The target is a type II secretion system protein from Herbaspirillum.

Target sequence: MIIALSGMVLAGAGVVWSTTLQREKEEELLAIGQEVRAAIAQYYLRTPGTIKRYPPNLDALLLDSRQAAVTRHLRKIYRDPITGKANWGLISSPDGGVMGIYSLSDRAPIRRSFDGAELDLNRRKKYSDWHFQYVPNVPAFIEK

Starting antibody Fv, numbered sequentially along each chain: VH: QVQLVQSGAELKKPGASVKLSCKASGYTFTDDVVSWVKQATGQGLEWIGEIILLFDDTYYNEKFKGRATLTADKSTSTAYMELRSLRSEDSAVYFCARTEPAKKRLIWGTGTTVTVSS VL: DIQMTQSPSSLSASVGDRVTITCKASDHIKKYLAWYQQKPGQAPRLLISGASTLQTGVPSRFSGSGTGKDYTLTISSLQPEDFATYYCQQESSNPITFGGGTKVEIK

All structures and changes in binding described here are computed, and none has been checked by measurement.

## Trial 1: Heavy-chain 31

What does methionine in place of heavy-chain Asp31 do?

Prediction: The edit is computed to be strongly unfavorable. Asp31, in CDR-H1, lies against the target's Tyr134 and hydrogen-bonds to it and to Asn137. With methionine, no reliable complex emerges. A longer, largely nonpolar side chain probably cannot replace the carboxylate's bonds. The starting design remains the parent sequence.

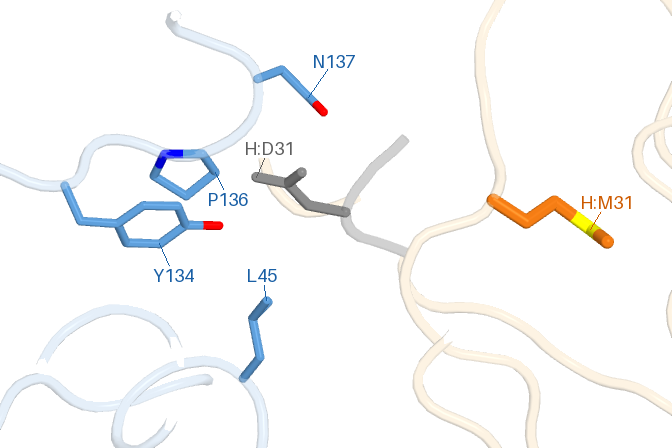
Methionine in place of heavy-chain Asp31, overlaid on the parent's pose near target Leu45, Tyr134, Pro136 and Asn137, with the old side chain gray, the new one orange and the target blue. In every panel, a dashed line is a polar contact in that particular model; the text counts only contacts that most of the models share.

## Trial 2: Heavy-chain 106 and light-chain 91

What about glutamate in place of heavy-chain Leu106, with asparagine in place of light-chain Glu91?

Prediction: The pair is expected to hurt badly. Leu106 in CDR-H3 rests on the target's Thr50, while Glu91 in CDR-L3 touches target Gly49 and hydrogen-bonds to Thr50. The variant has no dependable placement on the target. Adding charge on one side of Thr50 or shortening its polar partner on the other could be responsible. Neither edit is kept.

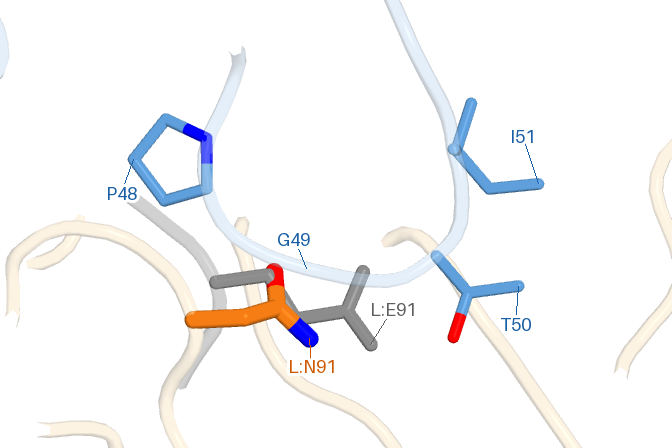
Asparagine in place of light-chain Glu91, beside target Pro48, Gly49, Thr50 and Ile51.

## Trial 3: Heavy-chain 33 and light-chain 32

How does the design fare with aspartate in place of both heavy-chain Val33 and light-chain Tyr32?

Prediction: A large loss of binding is expected. Val33 in CDR-H1 grazes the target's Leu45 and Lys52, and Tyr32 in CDR-L1 lies against target Arg53. Acids might seem natural partners for lysine and arginine, yet no convincing complex forms in the model. Lost packing or partly buried charge may outweigh the attraction. Both edits are dropped.

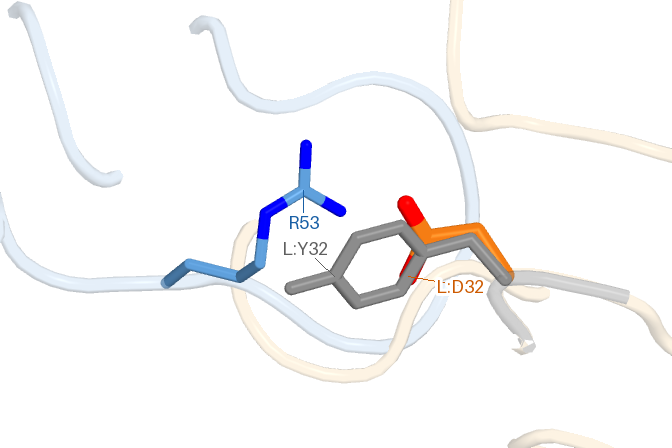
Aspartate in place of light-chain Tyr32, overlaid on the parent's pose beside target Arg53.

## Trial 4: Heavy-chain 52 and 54

What follows from tyrosine in place of heavy-chain Ile52 and valine in place of heavy-chain Leu54?

Prediction: The combination is computed to be unfavorable. Both CDR-H2 residues cover the target's Leu45, and Ile52 also meets target Arg46. The replacements keep these contacts, and tyrosine adds a hydrogen bond to the target's Thr47 backbone. Elsewhere, some bonds form around target Thr50 and Arg53, but heavy-chain Asp31 loses its bonds to target Tyr134 and the Asn137 backbone. That trade may explain the cost, and the parent sequence stands.

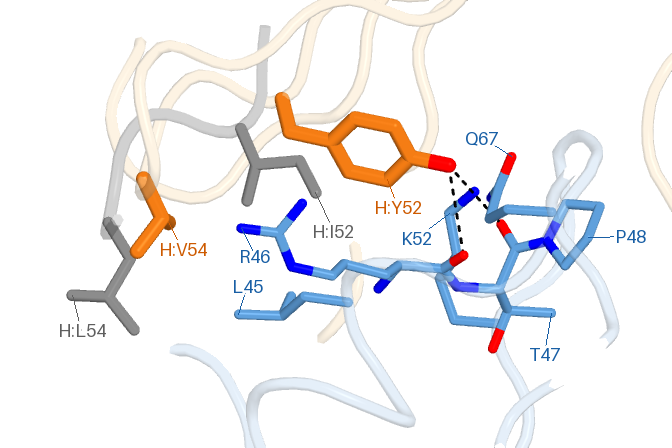
Tyrosine in place of heavy-chain Ile52 and valine in place of heavy-chain Leu54, near target Leu45, Arg46 and Thr47.

## Trial 5: Heavy-chain 52

What happens with aspartate in place of heavy-chain Ile52?

Prediction: This is expected to hurt severely. Isoleucine's packing against target Leu45 and Arg46 gives way to an uncertain binding pose. Although the arginine is close, a short acid is probably a poor cover for the leucine beside it. Ile52 stays.

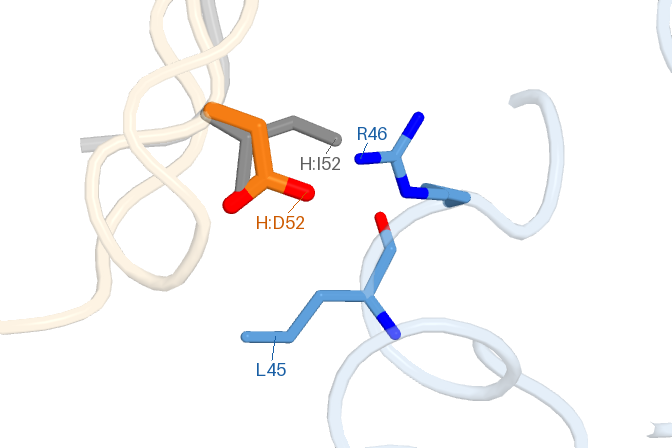
Aspartate in place of heavy-chain Ile52, overlaid on the parent's pose near target Leu45 and Arg46.

## Trial 6: Heavy-chain 52

And lysine in place of heavy-chain Ile52?

Prediction: Lysine is computed to be highly unfavorable, again leaving no trustworthy pose. It would bring positive charge next to the target's Arg46. Since both charges fare poorly, the site seems to prefer a hydrocarbon side chain against target Leu45. The edit is discarded.

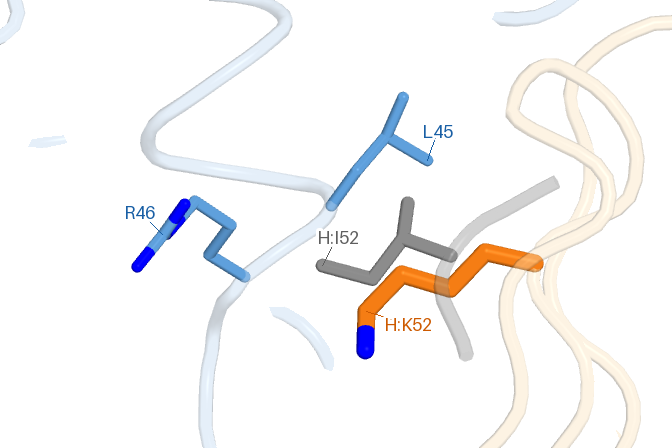
Lysine in place of heavy-chain Ile52, beside target Leu45 and Arg46.

## Trial 7: Heavy-chain 31 and light-chain 49

What is the effect of glutamate in place of heavy-chain Asp31, with isoleucine in place of light-chain Ser49?

Prediction: Together they are expected to help. Glutamate still hydrogen-bonds to the target's Tyr134 and Asn137 backbone, though it no longer packs against the tyrosine. Ser49, a framework residue, touches target Ile51, whereas isoleucine covers both Thr50 and Ile51, plausibly a better match for that nonpolar surface.

Heavy-chain Glu50 also gains a salt bridge to target Arg46 as heavy-chain Tyr59 loses its hydrogen bond there. This trial alone cannot divide the credit. Both edits enter the parent sequence.

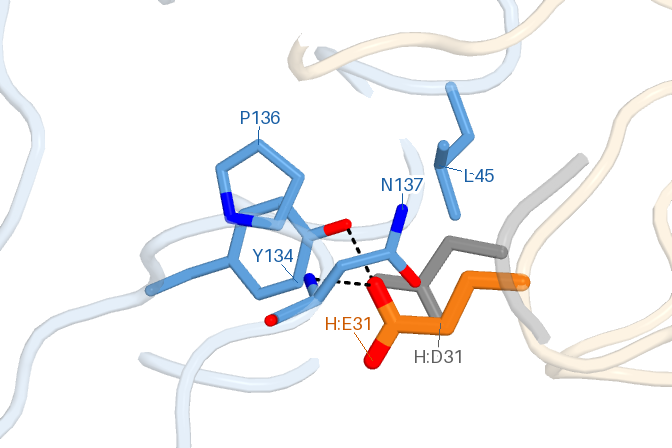
Glutamate in place of heavy-chain Asp31, near target Leu45, Tyr134, Pro136 and Asn137.

## Trial 8: Heavy-chain 33 and 106

How do isoleucine in place of heavy-chain Val33 and glutamine in place of heavy-chain Leu106 affect binding?

Prediction: The computed effect is very unfavorable. Val33 now sits against target Leu45, but the larger isoleucine only brushes it. Glutamine turns leucine's faint contact with target Thr50 into a hydrogen bond. Meanwhile, the salt bridge from heavy-chain Glu50 to target Arg46 disappears, as does heavy-chain Phe55's contact with target Ala38. The new bond apparently cannot offset a poorer fit along the helix. Neither edit carries forward.

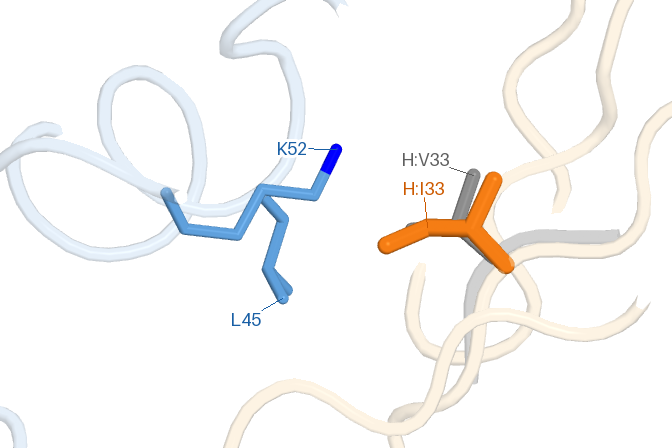
Isoleucine in place of heavy-chain Val33, near target Leu45 and Lys52.

## Trial 9: Light-chain 91 and 94

What comes of threonine in place of light-chain Glu91 and tyrosine in place of light-chain Asn94?

Prediction: These edits are expected to hurt greatly. In CDR-L3, Glu91 hydrogen-bonds to target Thr50 and Arg53, and Asn94 to target Arg66 and Gln67. The replacements still touch the target, threonine at Pro48 and Gly49 and tyrosine at Pro48 and Gln67, but those bonds vanish. Packing alone seems a poor substitute along these loops. The parent sequence is unchanged.

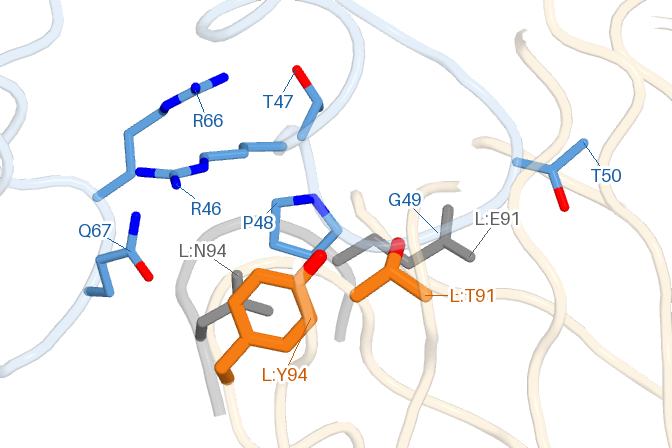
Threonine in place of light-chain Glu91 and tyrosine in place of light-chain Asn94, near target Pro48, Gly49, Thr50, Arg66 and Gln67.

## Trial 10: Heavy-chain 31

What does aspartate in place of heavy-chain Glu31 do?

Prediction: Restoring aspartate is computed to be favorable. It keeps glutamate's hydrogen bonds, adds one to target Asn137, and nestles against target Leu45, Pro136 and Asn137. The shorter acid appears to fit more snugly, and it joins the parent sequence.

The design now differs from the start only by light-chain Ile49. That edit therefore earns the credit for the predicted gain in trial 7, even though its contact with target Thr50 fades here.

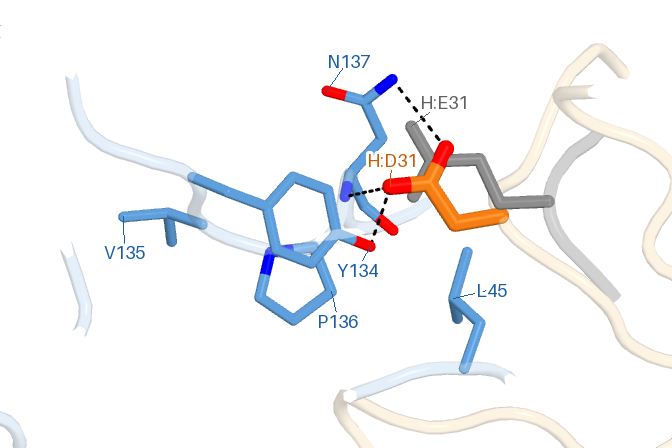
Aspartate in place of heavy-chain Glu31, near target Leu45, Tyr134, Pro136 and Asn137.

## Trial 11: Heavy-chain 102

How does proline in place of heavy-chain Ala102 fare?

Prediction: Binding is expected to suffer heavily. Alanine in CDR-H3 touches the target's Val138, while proline makes no lasting contact. The antibody shifts, and heavy-chain Glu50 trades its salt bridge with target Arg46 for one with Lys52. A rigid proline directly after heavy-chain Pro101 may force the loop into a less suitable shape. Ala102 is retained.

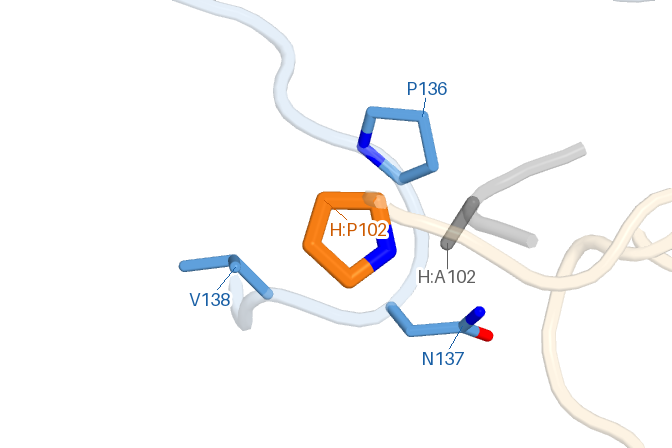
Proline in place of heavy-chain Ala102, near target Pro136, Asn137 and Val138.

## Trial 12: Heavy-chain 26 and 57

What about tyrosine in place of heavy-chain Gly26, with serine in place of heavy-chain Asp57?

Prediction: This pair is expected to help. Position 26 in CDR-H1 has no steady hold on the target before or after. In CDR-H2, serine gives up Asp57's salt bridge and backbone hydrogen bond to target Arg46. Heavy-chain Phe29 gains contact with target Asn137, while heavy-chain Tyr59 lets go of target Gln67, Ala68 and Ala69.

These contacts do not explain the gain, and neither edit can claim it alone. Both pass into the parent sequence.

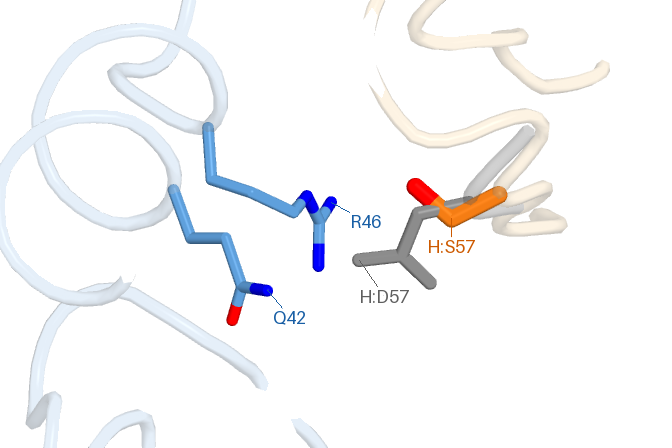
Serine in place of heavy-chain Asp57, near target Gln42 and Arg46.

## Trial 13: Light-chain 92 and 94

What results from proline in place of light-chain Ser92 and glutamate in place of light-chain Asn94?

Prediction: The edits are computed to be sharply unfavorable. Position 92 only skims the target with either residue. Glutamate forms a salt bridge to target Arg46 but loses Asn94's hydrogen bonds to target Gln67 and the backbones of Arg46, Arg66 and Ala68. Light-chain Glu91 also loses bonds to target Thr50 and Arg53. Either edit could be distorting CDR-L3, and both are left behind.

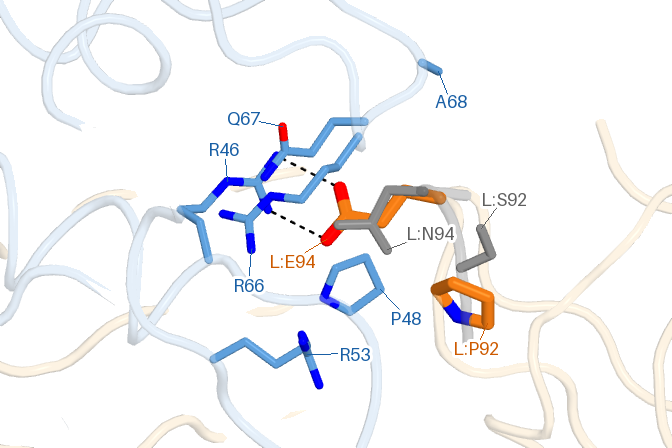
Proline in place of light-chain Ser92 and glutamate in place of light-chain Asn94, near target Arg46, Pro48, Arg66, Gln67 and Ala68.

## Trial 14: Heavy-chain 29 and light-chain 96

What happens with leucine in place of heavy-chain Phe29 and asparagine in place of light-chain Ile96?

Prediction: They are expected to hurt. Leucine preserves phenylalanine's contact with target Asn137. Asparagine stays against target Pro48, like isoleucine, and adds a hydrogen bond to the target's Gly49 backbone. However, light-chain Glu91 loses its bond to target Arg53, and light-chain Asn94 its bond to the target's Arg46 backbone. A polar group beside the proline may unsettle its neighbors, though leucine could share the blame. Neither edit is adopted.

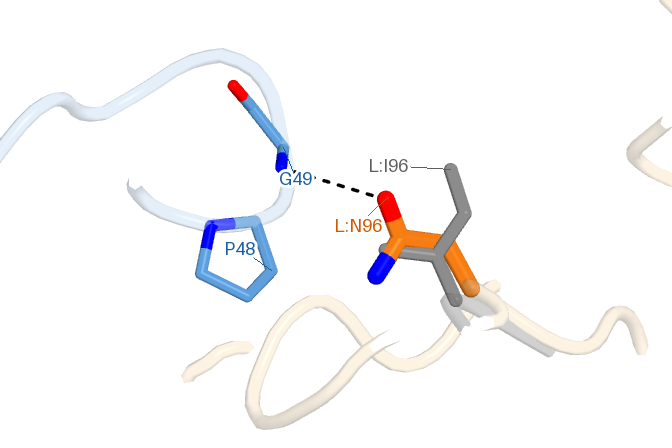
Asparagine in place of light-chain Ile96, beside target Pro48 and Gly49.

## The resulting design

The best design comes from trial 12 and carries heavy-chain Tyr26 and Ser57 with light-chain Ile49. Its interface is modelled with confidence, and it is predicted to bind far better than the start.

Final sequence: VH: QVQLVQSGAELKKPGASVKLSCKASYYTFTDDVVSWVKQATGQGLEWIGEIILLFDSTYYNEKFKGRATLTADKSTSTAYMELRSLRSEDSAVYFCARTEPAKKRLIWGTGTTVTVSS VL: DIQMTQSPSSLSASVGDRVTITCKASDHIKKYLAWYQQKPGQAPRLLIIGASTLQTGVPSRFSGSGTGKDYTLTISSLQPEDFATYYCQQESSNPITFGGGTKVEIK

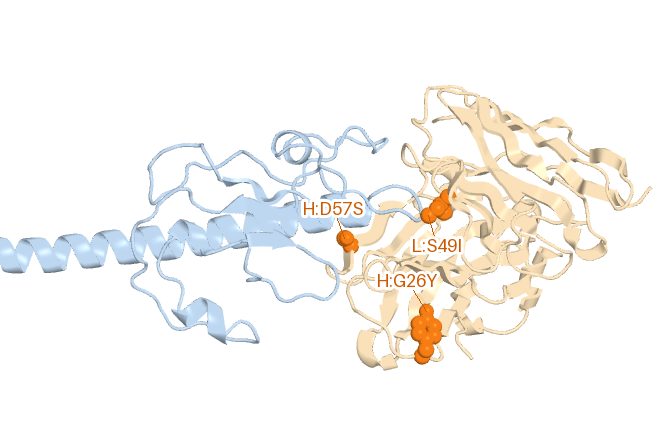
The whole final complex, with the target pale blue, the antibody pale orange and side chains that differ from the start as orange spheres.

## What this target wants

The predictions favor nonpolar cover on the target's helix from Ala38 to Arg46, supplied by heavy-chain Val33, Ile52, Leu54 and Phe55. Heavy-chain Glu50 pairs with target Arg46, while the salt bridge from heavy-chain Asp57 appears dispensable. At target Tyr134 and Asn137, they favor a short acid at heavy-chain 31, with heavy-chain Pro101 and Ala102 against target Pro136.

Along the target's loops, they favor isoleucine at light-chain 49 against target Ile51. They also favor keeping light-chain Tyr32 on target Arg53, light-chain Ile96 on target Pro48, and the hydrogen bonds of light-chain Glu91 and Asn94, though these positions are tested only in paired edits.

The predictions argue against either charge at heavy-chain 52, methionine at heavy-chain 31 and proline at heavy-chain 102. They also discourage adding a hydrogen bond or salt bridge at the expense of the surrounding fit.